# Editing a minibinder against a Lentzea cupin

The target is a cupin from Lentzea.

Target sequence: MRGDVVISPSGEEIVLVDVGRRVLHDDPVIRVWEVTLEPGETHPWHLHHNPYVVLSIEGSEGRMDWLDGSGPRFISEHRGGFVYRPVSPVHRLTNIGTTFYRNRLVELKDLGENLPEPLDVRPDDVGVRTVTDVTLDLEGPHVLAALDGEDVRLHPGGPCRLDGEWFVVELAYLAR

Starting minibinder: MSEGELRELEERLREIIGEKYPYWAEFFGRNPAKLRLLLRDYLYMSENEDFRREAEENYPPKLAAAMREALERVR

Predicted starting complex, target first:
């Protein structure tokens, strides 16, 4: 959590930051952040206490460092790509590519912070696709996130019209 | 997975990190609920051969090794 203090292996106090730069949507079951990084910029040490989905808007190459001194993980993202990630230990992300990096980070509160006991859900209970200029009739709750602009919302299900390019994220576990 | 199995796995993991990984021992001492959630996610991903590699790649190598060893001790 932002403001939490951890001690590095070298004995330094590290104050954690938020998992994203700015909150775009926050409700009882999800929180959606904008994450942005210029080439060479680092999003400082943070912790993911919720499982989350990364929805890539502007891709680049990333280097993920772990506070425990483990070797880094290298990631590559592209517009329209996505990845589901579980709760994560303290790490930081550096844009080591040459292009601007932007994503929407969707925290899944009911799979993390809202649980006294972990749910028996699977990663494939979260389905992600992109659509363009469509009318849909959605079954159950979905996160709708525009690839162009900052429009993000939780749709409870039913008809919707989406102009432009959108991520459509099915949260099947919420319909149980 | 049973609550008893998860509790035993957590105990084994704490022993392993206490012996070998002082950073994680201190971190989870301050954040006990996070250990349980992280371990539940690891168990889920590790139960399917298609997901096992992804589970190990989503965690620091040292922590992934500790979780794998803990699982081997329980099962």
């Amino acid at each position: 959590m932002r403001g939490d203090v951890v001690i590095s292996p070298s004995g330094e106090e590290i104050v954690l930051v938020d998992v994203g730069r700015r909150v775009l949507h926050d409700d009882p079951v999800i929180r959606v952040w904008e994450v942005t990084l210029e080439p060479g910029e680092t999003h400082p040490w943070h912790l993911h206490h919720n499982p989350y989905v990364v929805l890539s808007i502007e891709g680049s190459e990333g280097r993920m460092d772990w506070l425990d001194g483990s070797g880094p993980r290298f990631i590559s993202e592209h517009r329209g790509g996505f990845v589901y990630r579980p709760v994560s230990p303290v790490h930081r992300l550096t844009n080591i590519g040459t292009t601007f990096y932007r994503n929407r980070l969707v925290e899944l509160k009911d799979l993390g912070e809202n649980l006294p006991e972990p749910l028996d859900v699977r990663p494939d209970d979260v389905g992600v696709r992109t659509v363009t200029d469509v009318t849909l009739d959605l079954e159950g709750p979905h996160v709708l996130a525009a690839l162009d602009g900052e429009d993000v919302r939780l749709h409870p299900g039913g008809p919707c019209r989406l102009d432009g390019e959108w991520f459509v994220v099915e949260l099947a576990y919420l319909a149980r | 997975m049973s609550e008893g199995e998860l509790r035993e796995l957590e105990e084994r993991l704490r022993e392993i990190i206490g012996e070998k990984y002082p950073y994680w021992a201190e971190f989870f001492g301050r954040n006990p609920a996070k250990l349980r959630l992280l371990l539940r996610d690891y168990l889920y991903m590790s139960e399917n051969e298609d997901f096992r590699r992804e589970a190990e790649e989503n965690y620091p190598p040292k922590l992934a090794a500790a979780m794998r060893e803990a699982l081997e001790r329980v099962r």

All structures and outcomes here are computed predictions, and none comes from an experiment.

## 1. A33→R and F51→T

With the binder edits A33→R and F51→T, the design scores above the starting sequence. In helix 3, A33 makes no lasting contact, whereas the longer arginine hydrogen-bonds to the target backbone at G112 and L115. Position 51 stays off the interface, so R33 is the likelier contributor. Both edits enter the parent sequence, on which the next design builds.

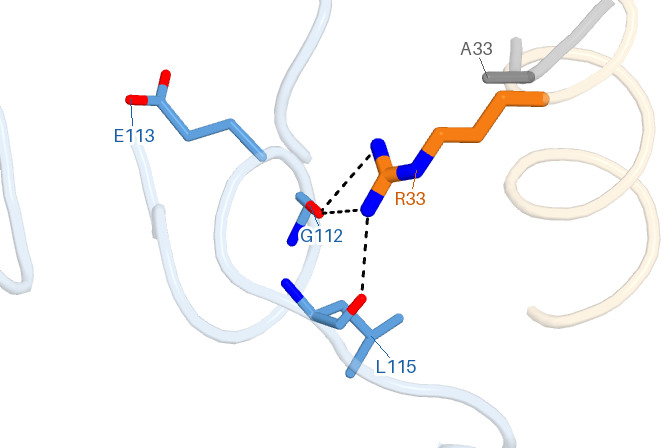
A33→R near target G112, E113 and L115, with the old side chain in gray, the new one in orange and target residues in blue. In every panel, a dashed line is a polar contact in that particular model; the text counts only contacts that most of the models share.

## 2. E56→M and P60→E

The calculation strongly disfavors E56→M with P60→E, and both are dropped. In the parent sequence, loop residue P60 rests against target W66, D68 and P89, while E56 in helix 4 has a backbone hydrogen bond with target R73. The variant cannot be placed reliably. Replacing a rigid ring with an acid beside D68 is one plausible cause.

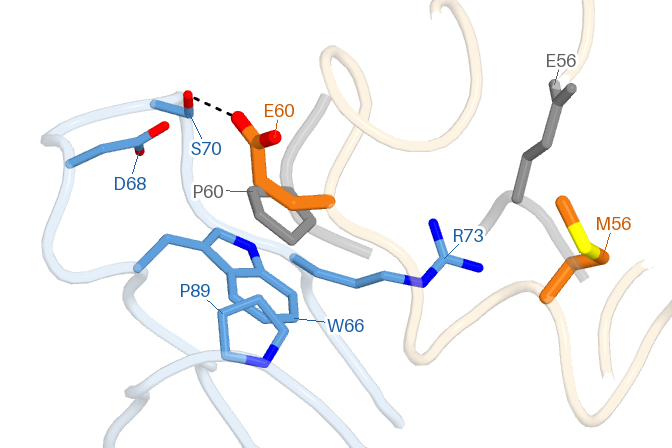
P60→E and E56→M with target W66, D68, R73 and P89.

## 3. Y23→M and L37→Y

This design, carrying Y23→M and L37→Y, scores far below the parent sequence and is set aside. Its binding position is uncertain. Originally, Y23 in helix 2 lies against target P9, L67 and D68, and L37 in helix 3 meets target V87. Methionine may cover its patch poorly, or tyrosine may be too bulky for the leucine's place.

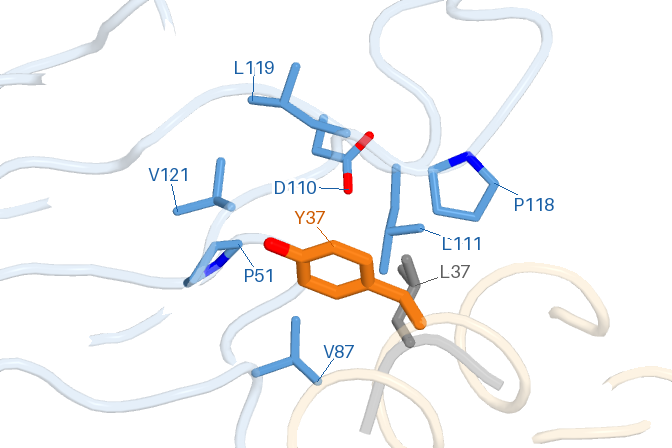
L37→Y among target V87, L111, P118 and L119.

## 4. Y59→T and P60→V

Y59→T and P60→V are heavily disfavored together, so neither stays. Threonine loses the contacts that binder Y59 makes with target P86 and R73. Valine still reaches target W66 and P89, but no longer D68. Farther away, the salt bridge from binder R36 to target E117 disappears, suggesting that changes in this loop affect the wider fit.

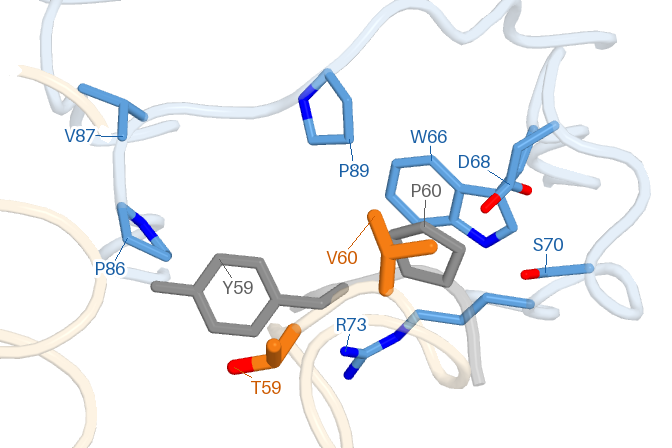
P60→V and Y59→T near target W66, D68, P86 and P89.

## 5. R40→E and K62→Y

Combining R40→E and K62→Y gives a score far below that of the parent sequence, which is retained. Binder R40 in helix 3 leans on target L119 and hydrogen-bonds to its backbone, while K62 in helix 5 meets target G69 and S70. No dependable complex emerges for the variant. Glutamate cannot donate arginine's hydrogen bonds and may be repelled by target E117 and D120.

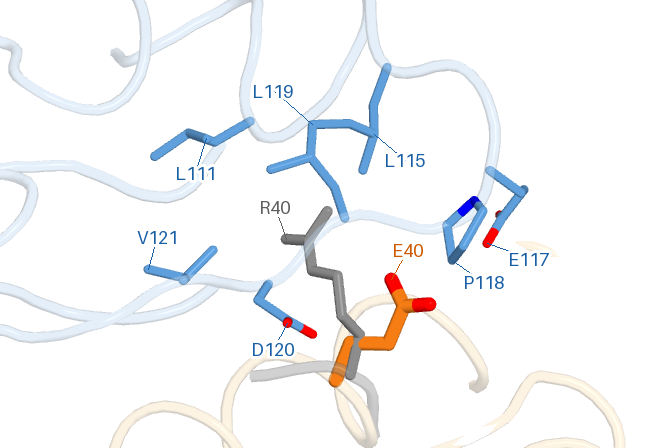
R40→E, overlaid on the parent sequence's pose, near target E117, L119 and D120.

## 6. E3→V and D41→I

The pair E3→V and D41→I is strongly disfavored and goes no further. Binder E3 in helix 1 only grazes target P118, and D41 in helix 3 sits against target P86. These modest contacts do not explain why the variant lacks a well-defined pose.

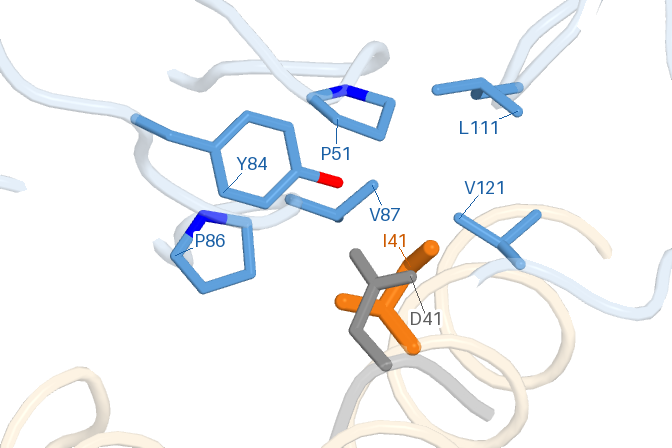
D41→I beside target Y84, P86 and V87.

## 7. Y59→W and P60→W

Installing Y59→W and P60→W puts the design far below the parent sequence, and it is discarded. The original loop fits against target W66, P86 and P89, but the variant has no convincing placement. Since the smaller threonine and valine also fare badly, the loop's particular shape probably matters more than its bulk.

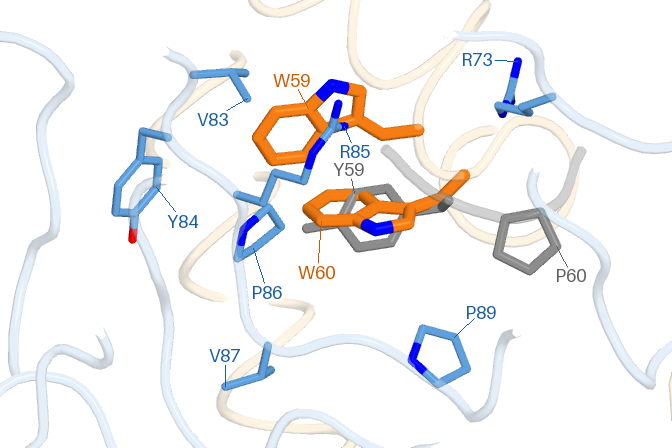
P60→W and Y59→W, overlaid on the parent sequence's pose, near target R73, P86 and P89.

## 8. Y44→F and P61→H

Y44→F with P61→H scores much lower, leaving the parent sequence unchanged. Binder Y44 in helix 3 contacts target R122 and P123, and P61 contacts target S70 and R73. The variant's pose is unresolved. Losing either the tyrosine hydroxyl or the proline that starts helix 5 could be responsible.

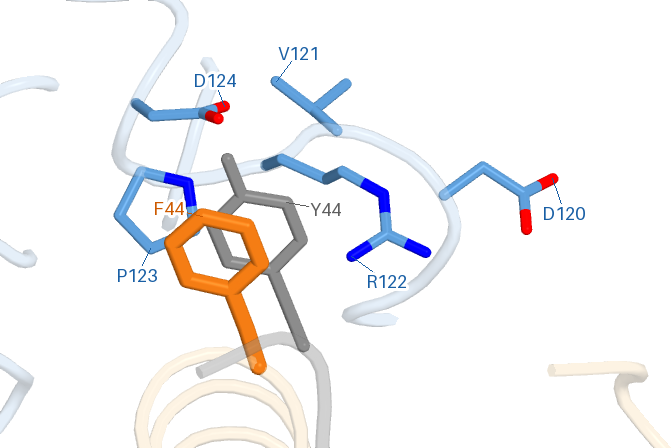
Y44→F beside target V121, R122 and P123.

## 9. Y23→F and E26→R

The calculation favors Y23→F with E26→R, and both join the parent sequence. Phenylalanine keeps the tyrosine's contacts with target P9, L67 and D68 and adds S8, so the ring may suit this patch better without a hydroxyl. Also in helix 2, R26 brushes target S8, where E26 has no persistent contact. Either edit could supply the gain.

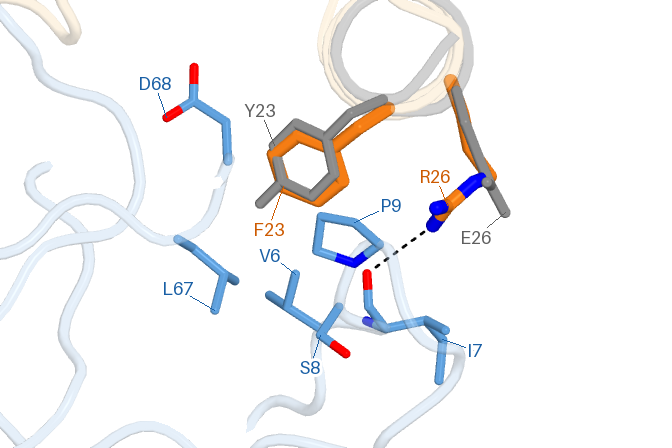
Y23→F and E26→R near target S8, P9, L67 and D68.

## 10. F27→L and L37→N

A design with F27→L and L37→N falls far below the parent sequence and is not kept. Binder F27 in helix 2 covers target L47, P89 and V90, while L37 touches target V87 and P118. The variant finds no reliable position, perhaps because it shrinks one nonpolar contact and makes the other polar.

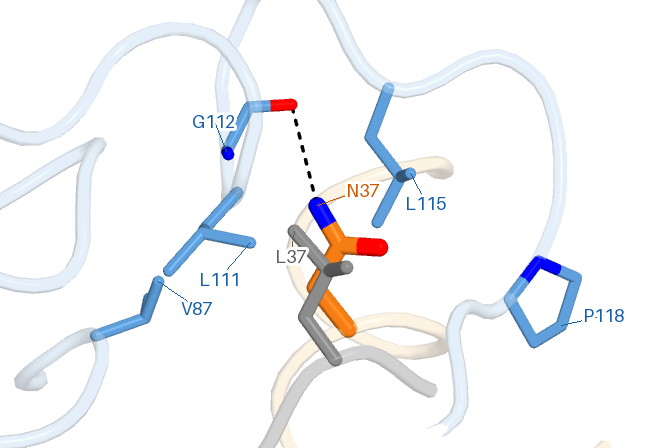
L37→N among target V87, L111, L115 and P118.

## 11. K34→V and L38→I

With K34→V and L38→I in helix 3, the design scores far above the parent sequence and replaces it. Valine keeps the contact with target L47, although it gives up lysine's contact with V87 and backbone hydrogen bond to H48. Isoleucine settles against target V87 and P89, where leucine only skims V87. Elsewhere, binder L6, F27 and R40 gain contacts with target V121, V6 and L115, respectively. The compact, branched pair may seat the binder better on this nonpolar surface.

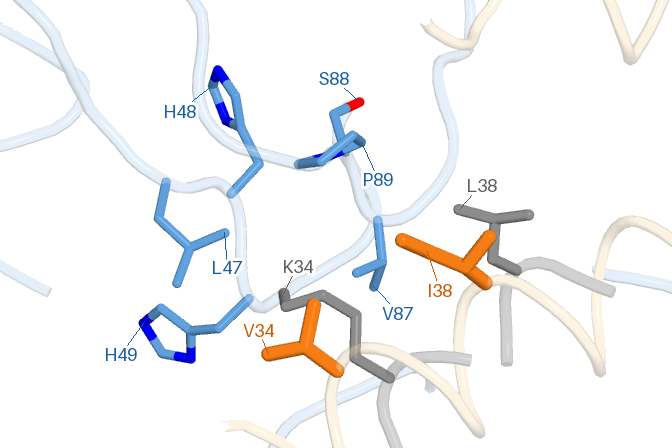
K34→V and L38→I near target L47, H48, V87 and P89.

## 12. F23→H and L37→V

F23→H plus L37→V is sharply disfavored, and the parent sequence stands. Binder F23 now spans target V6, S8, P9, L67 and D68, and L37 reaches target V87, G112 and L119. The variant's placement is doubtful. Histidine may be too polar or valine too short, though the pairing leaves this open.

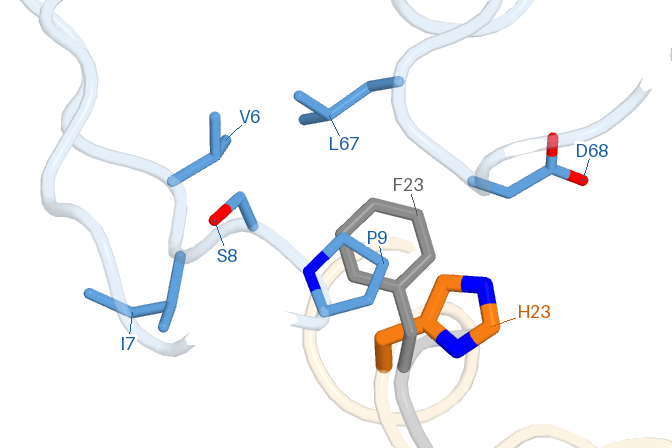
F23→H against target V6, S8, P9, L67 and D68.

## 13. K62→E and L63→I

In helix 5, K62→E and L63→I take the score far below that of the parent sequence, so both are abandoned. Binder K62 has a backbone hydrogen bond with target S70, whereas E62 lacks it and brings a negative charge close to target D68. Isoleucine also loses leucine's light contact with target D68 and P89. Charge repulsion is a reasonable suspect.

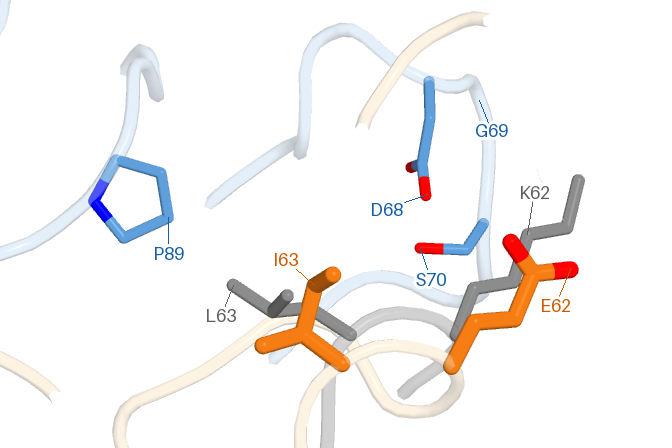
K62→E and L63→I near target D68, S70 and P89.

## 14. E57→D and N58→T

The calculation disfavors E57→D with N58→T, and neither is carried forward. In helix 4, E57 forms a salt bridge with target R73, and N58 hydrogen-bonds to the same arginine. The shorter aspartate hardly reaches R73, while threonine keeps only the contact with target P86. A looser hold on R73 likely contributes.

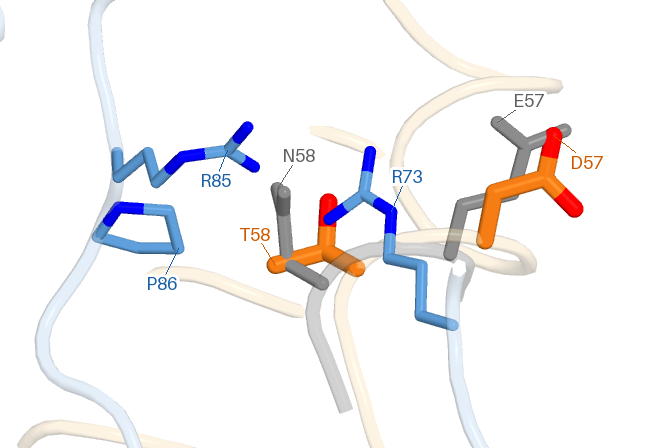
N58→T and E57→D beside target R73, R85 and P86.

## 15. E3→W and R26→I

E3→W and R26→I together score below the parent sequence and are left out. Tryptophan touches target P118, as glutamate already does, while isoleucine loses arginine's glancing contact with target I7 and S8. Binder L6 also leaves target V121, and R40 loses its contact with target L115 and its hydrogen bond to the D120 backbone. Those indirect losses may outweigh a new salt bridge from binder E47 to target R122.

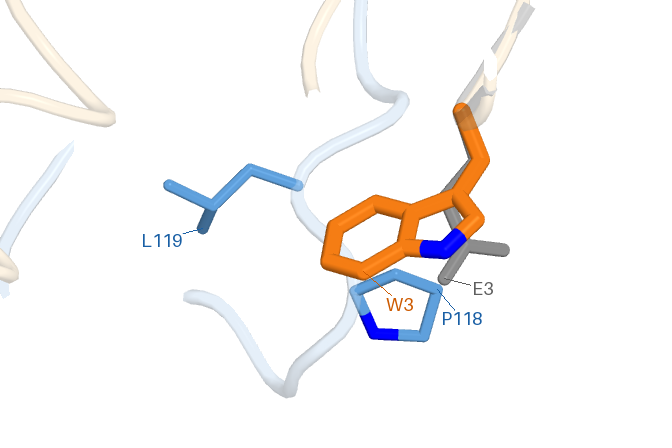
E3→W near target P118 and L119.

## What this target wants

The best design is design 11, which carries Y23→F, E26→R, A33→R, K34→V, L38→I and F51→T. It scores far above the start, with a confidently predicted interface.

Final sequence: MSEGELRELEERLREIIGEKYPFWARFFGRNPRVLRLILRDYLYMSENEDTRREAEENYPPKLAAAMREALERVR

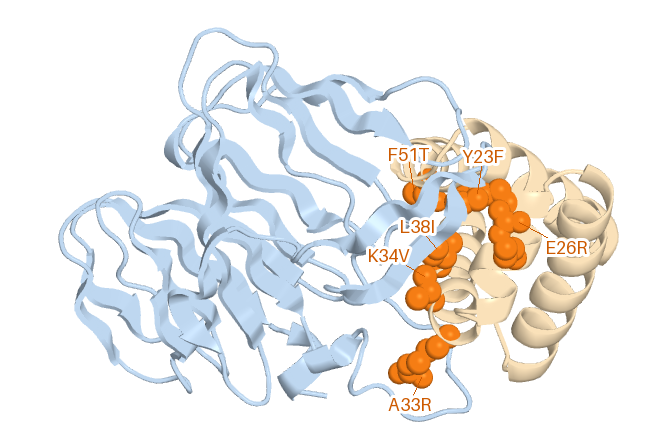
The final complex, with the target in pale blue, the binder in pale orange and side chains that differ from the start as orange spheres.

The predictions favor a well-fitted nonpolar center. Aromatic rings at binder positions 23, 24 and 27 cover the target around P9, D68 and L47, with W24 also hydrogen-bonding to D68. Binder V34, L37 and I38 supply aliphatic side chains for target L47, V87 and P89. The binder's Y59–P60 loop fits against target W66, P86 and P89, and Y44 rests on target V121 through P123.

Around that center, the favored design uses complementary polar groups. Binder arginines at 33, 36 and 40 engage the backbone and acidic side chains of the target stretch from G112 to D124, while binder E57 and N58 hold target R73.

The calculations argue against acids at binder positions 40, 60 and 62, reshaping the Y59–P60 loop, replacing L37 and shortening E57. Because every edit is tested with a partner, these preferences for single positions remain inferences.